Engineer: The target is a Gp5/type VI secretion system Vgr protein with an OB-fold domain, from Enterobacterales, and the sequence may cover only part of it. The site spans a helical stretch near its N-terminus and a patch of strands and loops.

The target sequence is: MNTLANIQEIARALRNMIRTGLVVETDLNAGRCRVQTGGMCTDWLQWLTHRAGRSRTWWAPSVGEQVLILAVGGELDTAFVLPGIYSGDNPAPSASADALHIRFPDGAVIEC

The starting design, a 72-residue minibinder with three helices, is: SLLAEISRLVSQAADLIERLRGQPEALGRYAQQLMGVKDAYEQAVADRSEPGLRRVARRLRGTVDRMRRAAS

Backbone model:
């Protein structure tokens, strides 16, 4: 039994299943984006949204937004994107424990 | 073995991610838990800690069980 190979294989599978990345390109007509992750850039991936049925939501990720990529079996071609994770370039817009806060690219804010 | 159990659980988690595509709130929670498991696994390997690996297996099994229930 090759214990080192097993340890490395598990690490690779965990790493490939869930990755972070930055949105580098969006296709708003298709509802897809491309993500830079490590030294590579994905193909066009769908992003998850709050509602995706007859009732459905639209809130596209931004170029430069940090996101998760969820890849079944490590296959990025069939992965999907979960927006978004705060980052240095796009920090948390609030520290309130009680308010809902939404900041838009033009600086507009909805808070309640 | 411990490593074999962890490997099976990782494979099960990967399959369950696909089954949960329609539940983004749940996937966000489980993705966070799985990132924590990855960090703990890497730490346990770096420390050569069998107790650390046993803790990883318990956490991963718990997450997989929750994912399976959500996917049913």
């Amino acid at each position: 039994m090759n214990t080192l190979a097993n340890i490395q294989e598990i690490a690779r599978a965990l790493r490939n299943m869930i990755r972070t990345g930055l949105v580098v390109e969006t296709d708003l007509n298709a509802g897809r984006c491309r993500v830079q992750t490590g030294g590579m850039c994905t193909d066009w991936l769908q992003w998850l949204t709050h509602r995706a049925g007859r009732s459905r939501t639209w809130w596209a990720p931004s170029v430069g937004e940090q996101v998760l990529i969820l890849a079944v079996g490590g296959e990025l071609d069939t992965a999907f994107v979960l927006p978004g994770i705060y980052s240095g370039d796009n920090p948390a817009p609030s520290a309130s424990a009680d308010a809902l806060h939404i900041r838009f690219p033009d600086g507009a804010v909805i808070e309640c | 073995s411990l490593l074999a159990e962890i490997s099976r659980l990782v494979s099960q988690a990967a399959d369950l991610i696909e089954r949960l595509r329609g539940q983004p709130e749940a996937l966000g929670r489980y993705a966070q838990q799985l990132m924590g498991v990855k960090d703990a696994y890497e730490q346990a390997v770096a420390d050569r800690s069998e107790p650390g690996l046993r803790r990883v297996a318990r956490r991963l099994r718990g997450t997989v069980d929750r994912m399976r229930r959500a996917a049913s």

Analyst: All structures and outcomes here are computed predictions, not measurements, and real binding may differ.

Engineer: The first round gives the binder glutamine in place of Glu18, in helix 1, and leucine in place of Met35, in helix 2. What follows?

Analyst: Glu18 touches target Val72, and Met35 lies against target Ile18 and Leu68. The modelled interface improves, so this variant becomes the reference, the best design so far and the base for further changes. Gln18 keeps its contact, while Leu35 touches only Leu68. Removing a charge beside a nonpolar valine may help, but neither change is isolated.

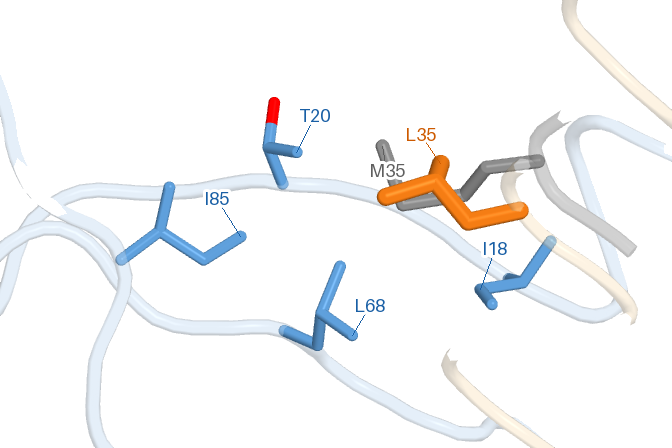
Leucine in place of Met35 near target Ile18 and Leu68, with the old side chain gray, the new one orange and target residues blue. In every panel, a dashed line is a polar contact in that particular model; the text counts only contacts that most of the models share.

Engineer: What about tyrosine in place of Arg21 and methionine in place of Leu34?

Analyst: Arg21, in a loop, rests on target Phe80, and Leu34, in helix 2, on target Met17. This is a far poorer predicted binder, and the reference stays. Tyr21 adds target Leu48 and Met34 adds target Ile18, but helix 1 loses contacts with target Ala13 and Met17. The new side chains may shift that helix.

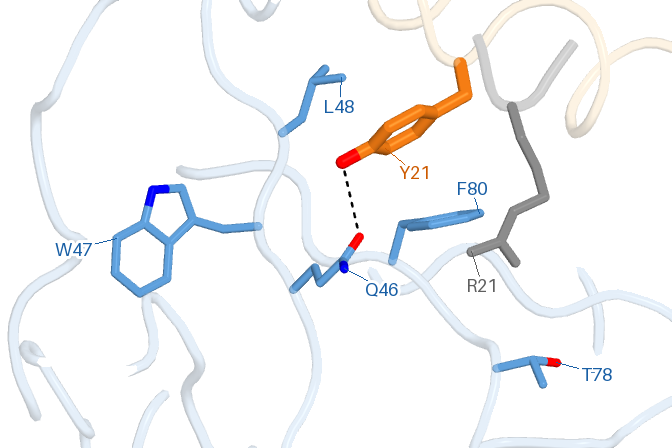
Tyrosine in place of Arg21, with target Leu48 and Phe80.

Engineer: And tryptophan in place of Ile6, with leucine in place of Pro24?

Analyst: Ile6, in helix 1, meets target Ile10, while Pro24, at the start of helix 2, meets target Leu48. The modelled interface deteriorates sharply, and both changes are dropped. No reliable binding arrangement emerges. Tryptophan may be too bulky, or proline may be needed to shape the start of its helix.

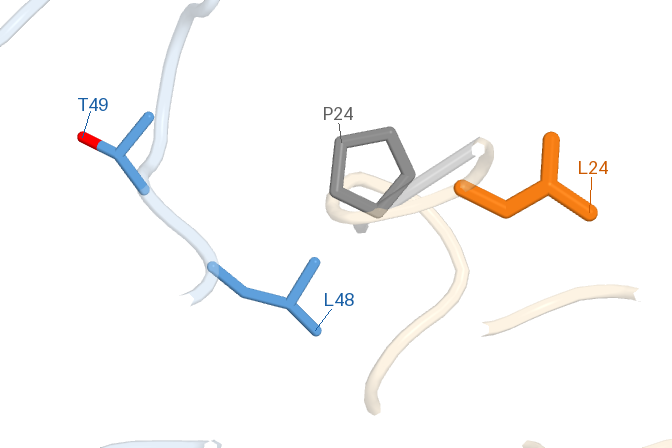
Leucine in place of Pro24, overlaid on the reference pose beside target Leu48 and Thr49.

Engineer: How does proline in place of Ala14 fare with serine in place of Pro24?

Analyst: Ala14, in helix 1, touches target Met17, and Pro24 touches target Leu48. The variant is expected to be a much weaker binder and is set aside. Its placement is uncertain. Proline within a helix disrupts backbone hydrogen bonding, a plausible cause, though losing Pro24 could also matter.

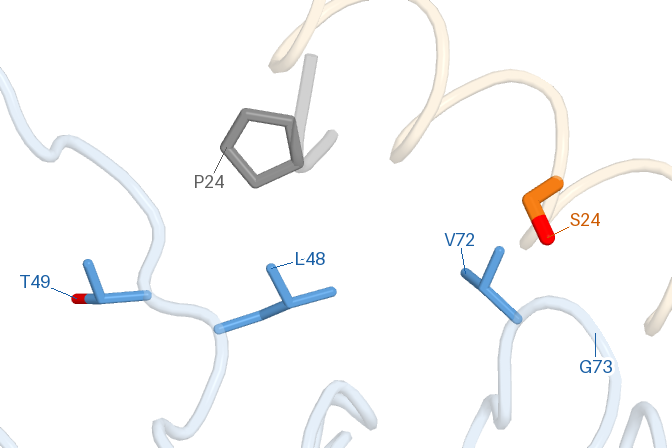
Serine in place of Pro24, overlaid on the reference pose beside target Leu48 and Thr49.

Engineer: Next come methionine in place of Ala13 and aspartate in place of Lys38.

Analyst: The binder's Ala13, in helix 1, contacts target Met17, and Lys38, in helix 2, lies along target Leu14 and Arg15. The result is a poorer predicted binder, so the reference holds. Both positions keep their partners, and binder Glu42 gains a salt bridge to target Arg15, while other contacts come and go. The contacts give no clear explanation, though aspartate generally suits helices poorly.

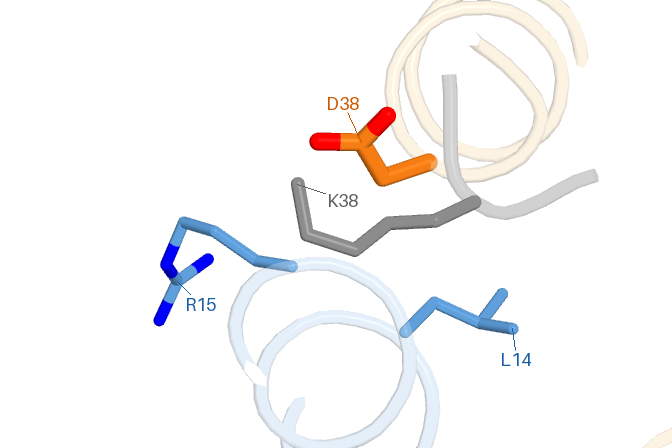
Aspartate in place of Lys38 near target Leu14 and Arg15, with the old binder overlaid on the new pose.

Engineer: What happens with alanine in place of Ile6 and phenylalanine in place of Leu60?

Analyst: Ile6 sits against target Ile10, and Leu60, in helix 3, has no consistent target contact. The modelled interface improves, and both changes enter the reference. Ala6 still touches Ile10, and Phe60 reaches target Leu14. The larger ring may fill a hydrophobic gap while alanine lets helix 1 settle differently, but their shares cannot be separated.

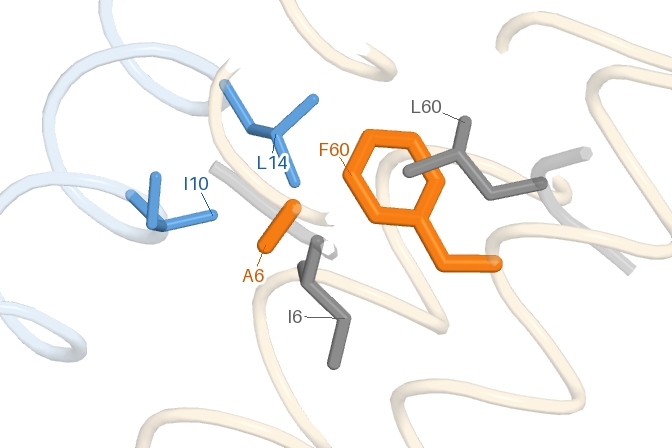
Alanine in place of Ile6 and phenylalanine in place of Leu60, with target Ile10 and Leu14.

Engineer: And alanine in place of Leu3, plus alanine in place of Lys38?

Analyst: Leu3, early in helix 1, touches target Asn6 and Ile10, and Lys38 touches target Ala11, Leu14 and Arg15. This is a better predicted binder and the new reference. Ala3 retains only Asn6, Ala38 keeps its partners, and binder Val10 and Val37 now reach target Leu14. Removing a positive charge near Arg15 may help, as may closer packing around smaller side chains.

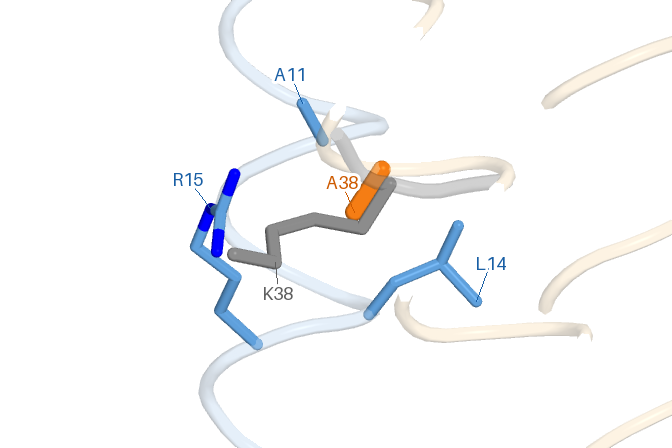
Alanine in place of Lys38, with target Ala11, Leu14 and Arg15.

Engineer: What of serine in place of Ala6 and lysine in place of Ser7?

Analyst: In helix 1, Ala6 contacts target Ile10, which Ser7 only grazes. Predicted binding is about the same, and neither change is kept. Both new residues touch Ile10. Serine is probably small enough to stand in for alanine.

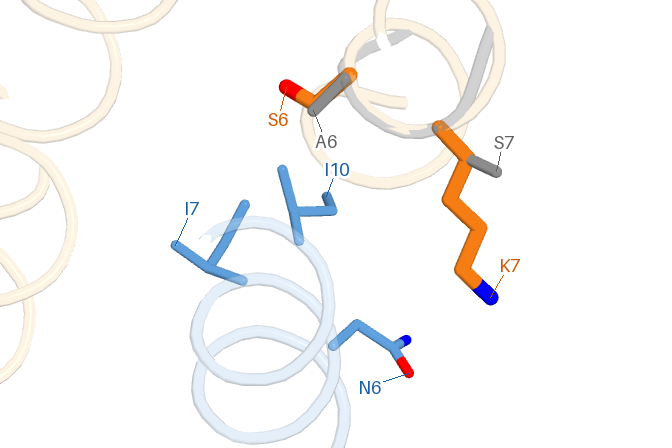
Serine in place of Ala6 and lysine in place of Ser7, with target Asn6, Ile7 and Ile10.

Engineer: Then asparagine in place of Ala3 and tyrosine in place of Asp39?

Analyst: Ala3 touches target Asn6, and Asp39, in helix 2, forms a salt bridge with target Arg15. The modelled interface is about as good as before, so the reference stands. Asn3 adds target Thr3, and Tyr39 leans on Arg15. New packing may offset the lost charge pair.

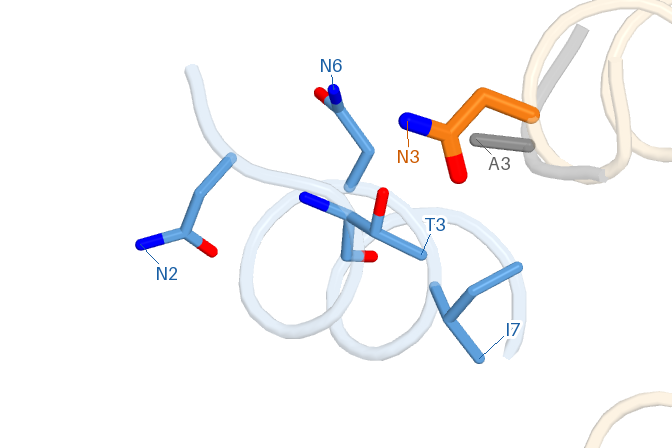
Asparagine in place of Ala3, with target Thr3 and Asn6.

Engineer: How about alanine in place of Ile17 and aspartate in place of Ala38?

Analyst: Ile17, in helix 1, nestles among target Ile18, Leu70 and Val72, while Ala38 faces target Ala11, Leu14 and Arg15. A far weaker binder is expected, and the pair is discarded. The prediction cannot place it reliably. Alanine probably leaves a hydrophobic hollow unfilled, and aspartate at 38 again accompanies a setback.

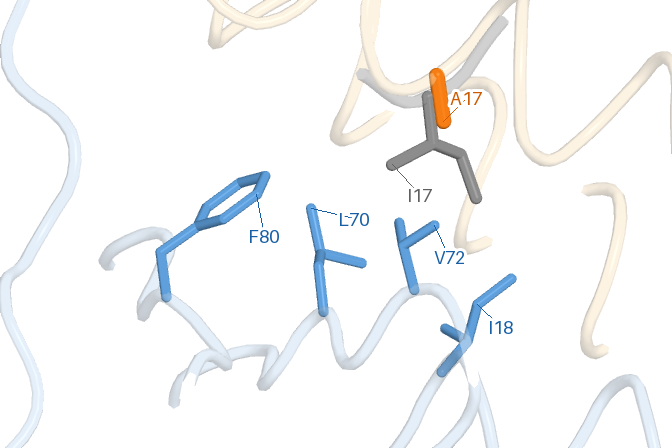
Alanine in place of Ile17, overlaid on the reference pose among target Ile18, Leu70 and Val72.

Engineer: What comes of leucine in place of Ala6 and arginine in place of Leu34?

Analyst: Ala6 meets target Ile10, and Leu34 meets target Ile18. The modelled interface deteriorates badly, leaving the reference as it is. There is no dependable pose to inspect. Arginine would bring a charge into nonpolar surroundings, and leucine may crowd position 6.

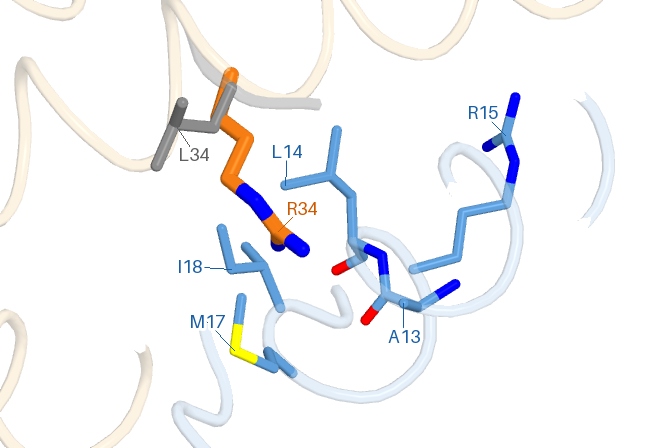
Arginine in place of Leu34, overlaid on the reference pose near target Leu14, Met17 and Ile18.

Engineer: And lysine in place of Ile17, with arginine in place of Glu25?

Analyst: Ile17 contacts target Ile18, Leu70 and Val72, and Glu25, in helix 2, hydrogen-bonds to target His50. This much poorer predicted binder is not kept. Where it would sit is unclear. Burying lysine is probably costly, and arginine may forfeit the bond to histidine.

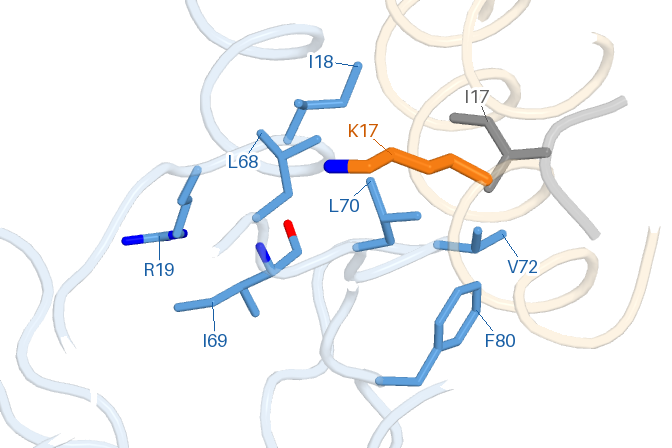
Lysine in place of Ile17, overlaid on the reference pose among target Ile18, Leu70 and Val72.

Engineer: The next round has aspartate in place of Leu35 and glutamate in place of Arg48.

Analyst: Leu35 now rests on target Ile18, and Arg48, in a loop, on target Leu4. The modelled interface deteriorates greatly, so the reference remains. Glu48 keeps its contact and Asp35 forms a salt bridge with target Arg15, but some packing against target Ile10, Ala11 and Ile18 disappears. The new charge pair apparently cannot repay those losses.

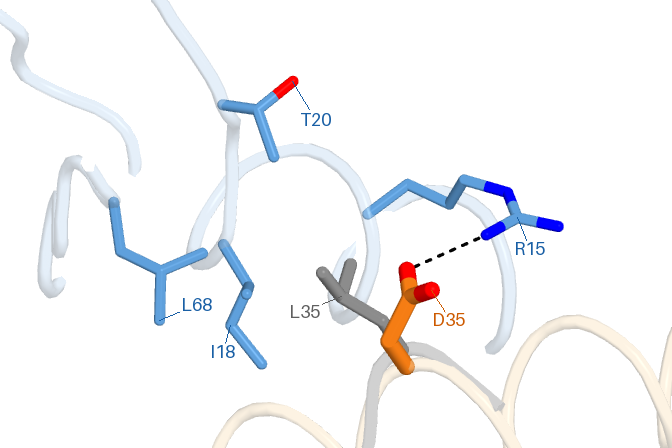
Aspartate in place of Leu35, with target Arg15 and Ile18.

Engineer: What do phenylalanine in place of Ala6 and valine in place of Ile17 do?

Analyst: Ala6 touches target Ile10, and Ile17 spans target Ile18, Leu70 and Val72. The variant is expected to be a far weaker binder and is dropped. Phe6 still meets Ile10, but Val17 reaches only Leu70, and binder Val10, Ala14 and Val37 lose contacts along the target helix. Valine may be too short, the ring may push the helices apart, or both.

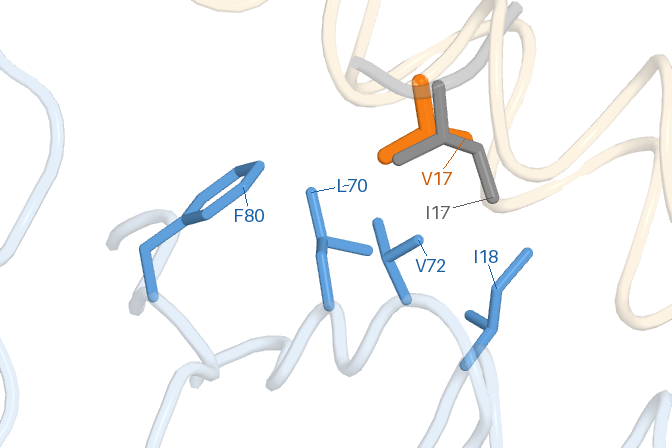
Valine in place of Ile17, with target Ile18, Leu70 and Val72.

Engineer: And leucine in place of Glu25, alongside leucine in place of Arg48?

Analyst: Glu25 supplies the hydrogen bond to target His50, and Arg48 lies against target Leu4. They give way to a far poorer predicted binder, and the reference is unchanged. No trustworthy pose results. Leucine's side chain cannot make that hydrogen bond, and both positions may prefer polar residues.

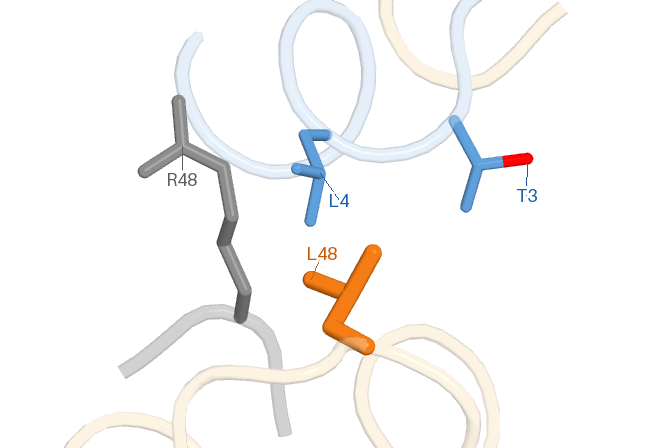
Leucine in place of Arg48, overlaid on the reference pose beside target Thr3 and Leu4.

Engineer: What about glutamate in place of Gly28 and glutamine in place of Val45, both in helix 2?

Analyst: Gly28 just brushes target Leu68 and Leu82, while Val45 contacts target Leu4 and Ile7. The modelled interface deteriorates, and neither change carries forward. Glu28 makes little contact. Gln45 hydrogen-bonds to the backbone of target Leu4 and touches target Gln8, but leaves Ile7, which may be a poor trade.

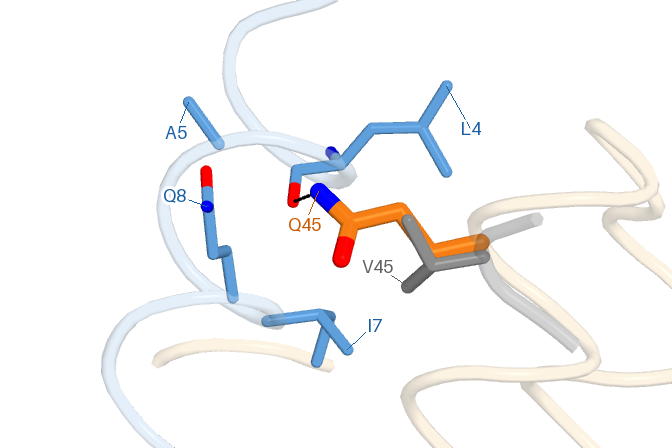
Glutamine in place of Val45, with target Leu4, Ile7 and Gln8.

Engineer: How do isoleucine in place of Leu27 and phenylalanine in place of Leu35 fare?

Analyst: Leu27, in helix 2, fits against target Leu70, Phe80 and Leu82, and Leu35 against target Ile18. A much weaker binder is expected, so the reference stays. The variant has no well-defined placement. Both changes preserve hydrophobicity, suggesting that branching or bulk matters at one or both positions.

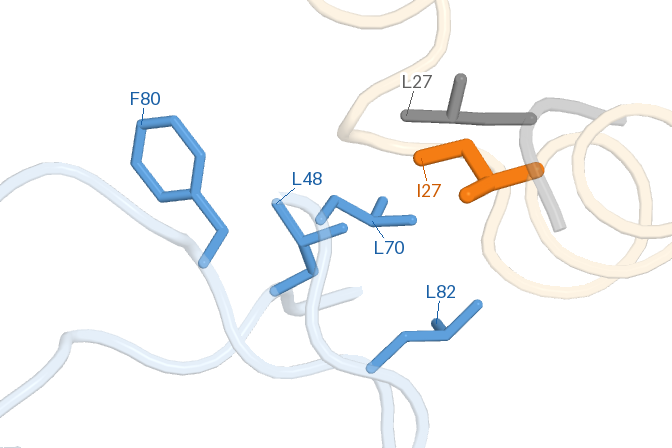
Isoleucine in place of Leu27, with target Leu70, Phe80 and Leu82.

Engineer: Then tyrosine in place of Ala31 and serine in place of Val45?

Analyst: Ala31, in helix 2, touches target Ile18, and Val45 touches target Leu4 and Ile7. The modelled interface deteriorates severely, and the changes are discarded. The pose is too uncertain to read contacts from. Tyrosine may not fit the space alanine occupies, and serine would give up nonpolar packing.

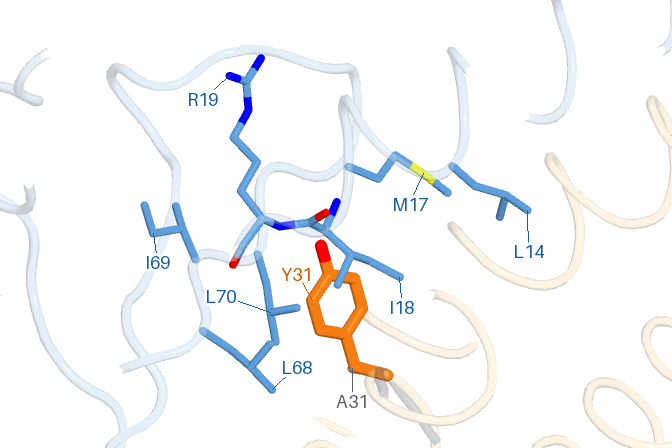
Tyrosine in place of Ala31, overlaid on the reference pose near target Ile18, Leu68 and Leu70.

Engineer: And glutamine in place of Glu42, with lysine in place of Arg48?

Analyst: Glu42, in helix 2, touches target Ala11 and forms a salt bridge with target Arg15, while Arg48 contacts target Leu4. Predicted binding hardly moves, and the reference is retained. Gln42 hydrogen-bonds to Arg15 and Lys48 still meets Leu4, so each seems to preserve much of the old role.

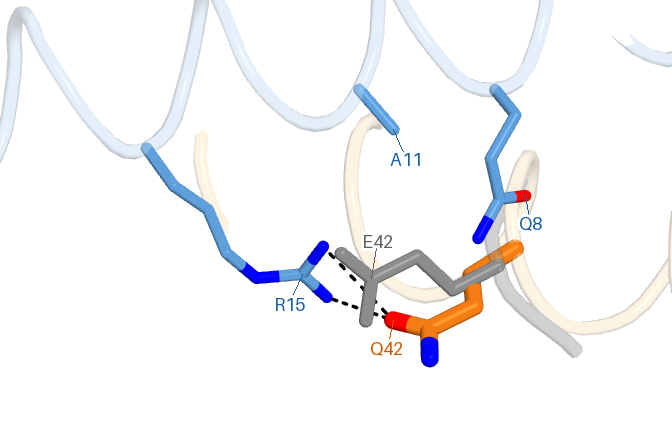
Glutamine in place of Glu42, with target Gln8, Ala11 and Arg15.

Engineer: Which design is best overall?

Analyst: The reference from the seventh round, carrying Ala3, Ala6, Gln18, Leu35, Ala38 and Phe60. It is a far better predicted binder than the start, with a confidently modelled interface.

Its sequence is: SLAAEASRLVSQAADLIQRLRGQPEALGRYAQQLLGVADAYEQAVADRSEPGLRRVARRFRGTVDRMRRAAS

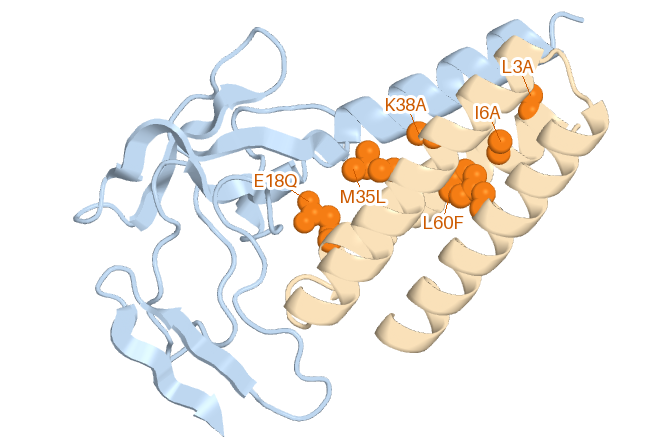
The whole final complex, with the target pale blue, the binder pale orange and side chains that differ from the start as orange spheres.

Engineer: What does this target want from a binder?

Analyst: The predictions favor a closely fitted hydrophobic face, though paired changes make each position's role an inference. On the target's strands, that means binder Ile17 against Ile18, Leu70 and Val72, binder Leu27 against Leu70, Phe80 and Leu82, and binder Leu34 and Leu35 against Ile18. Along the target's helix, binder Val10 and Phe60 cover Leu14, and binder Tyr41 and Val45 cover Ile7.

Small side chains are favored at binder positions 6, 31 and 38. Polar groups suit the edges, with binder Glu25 beside target His50, binder Asp39 and Glu42 beside target Arg15, though neither salt bridge appears essential, and arginine or lysine at binder position 48. The predictions argue against charges at binder positions 17, 34, 35 and 38, a shorter side chain at 17, bulk at 6 or 31, polar residues at 45, and proline within helix 1.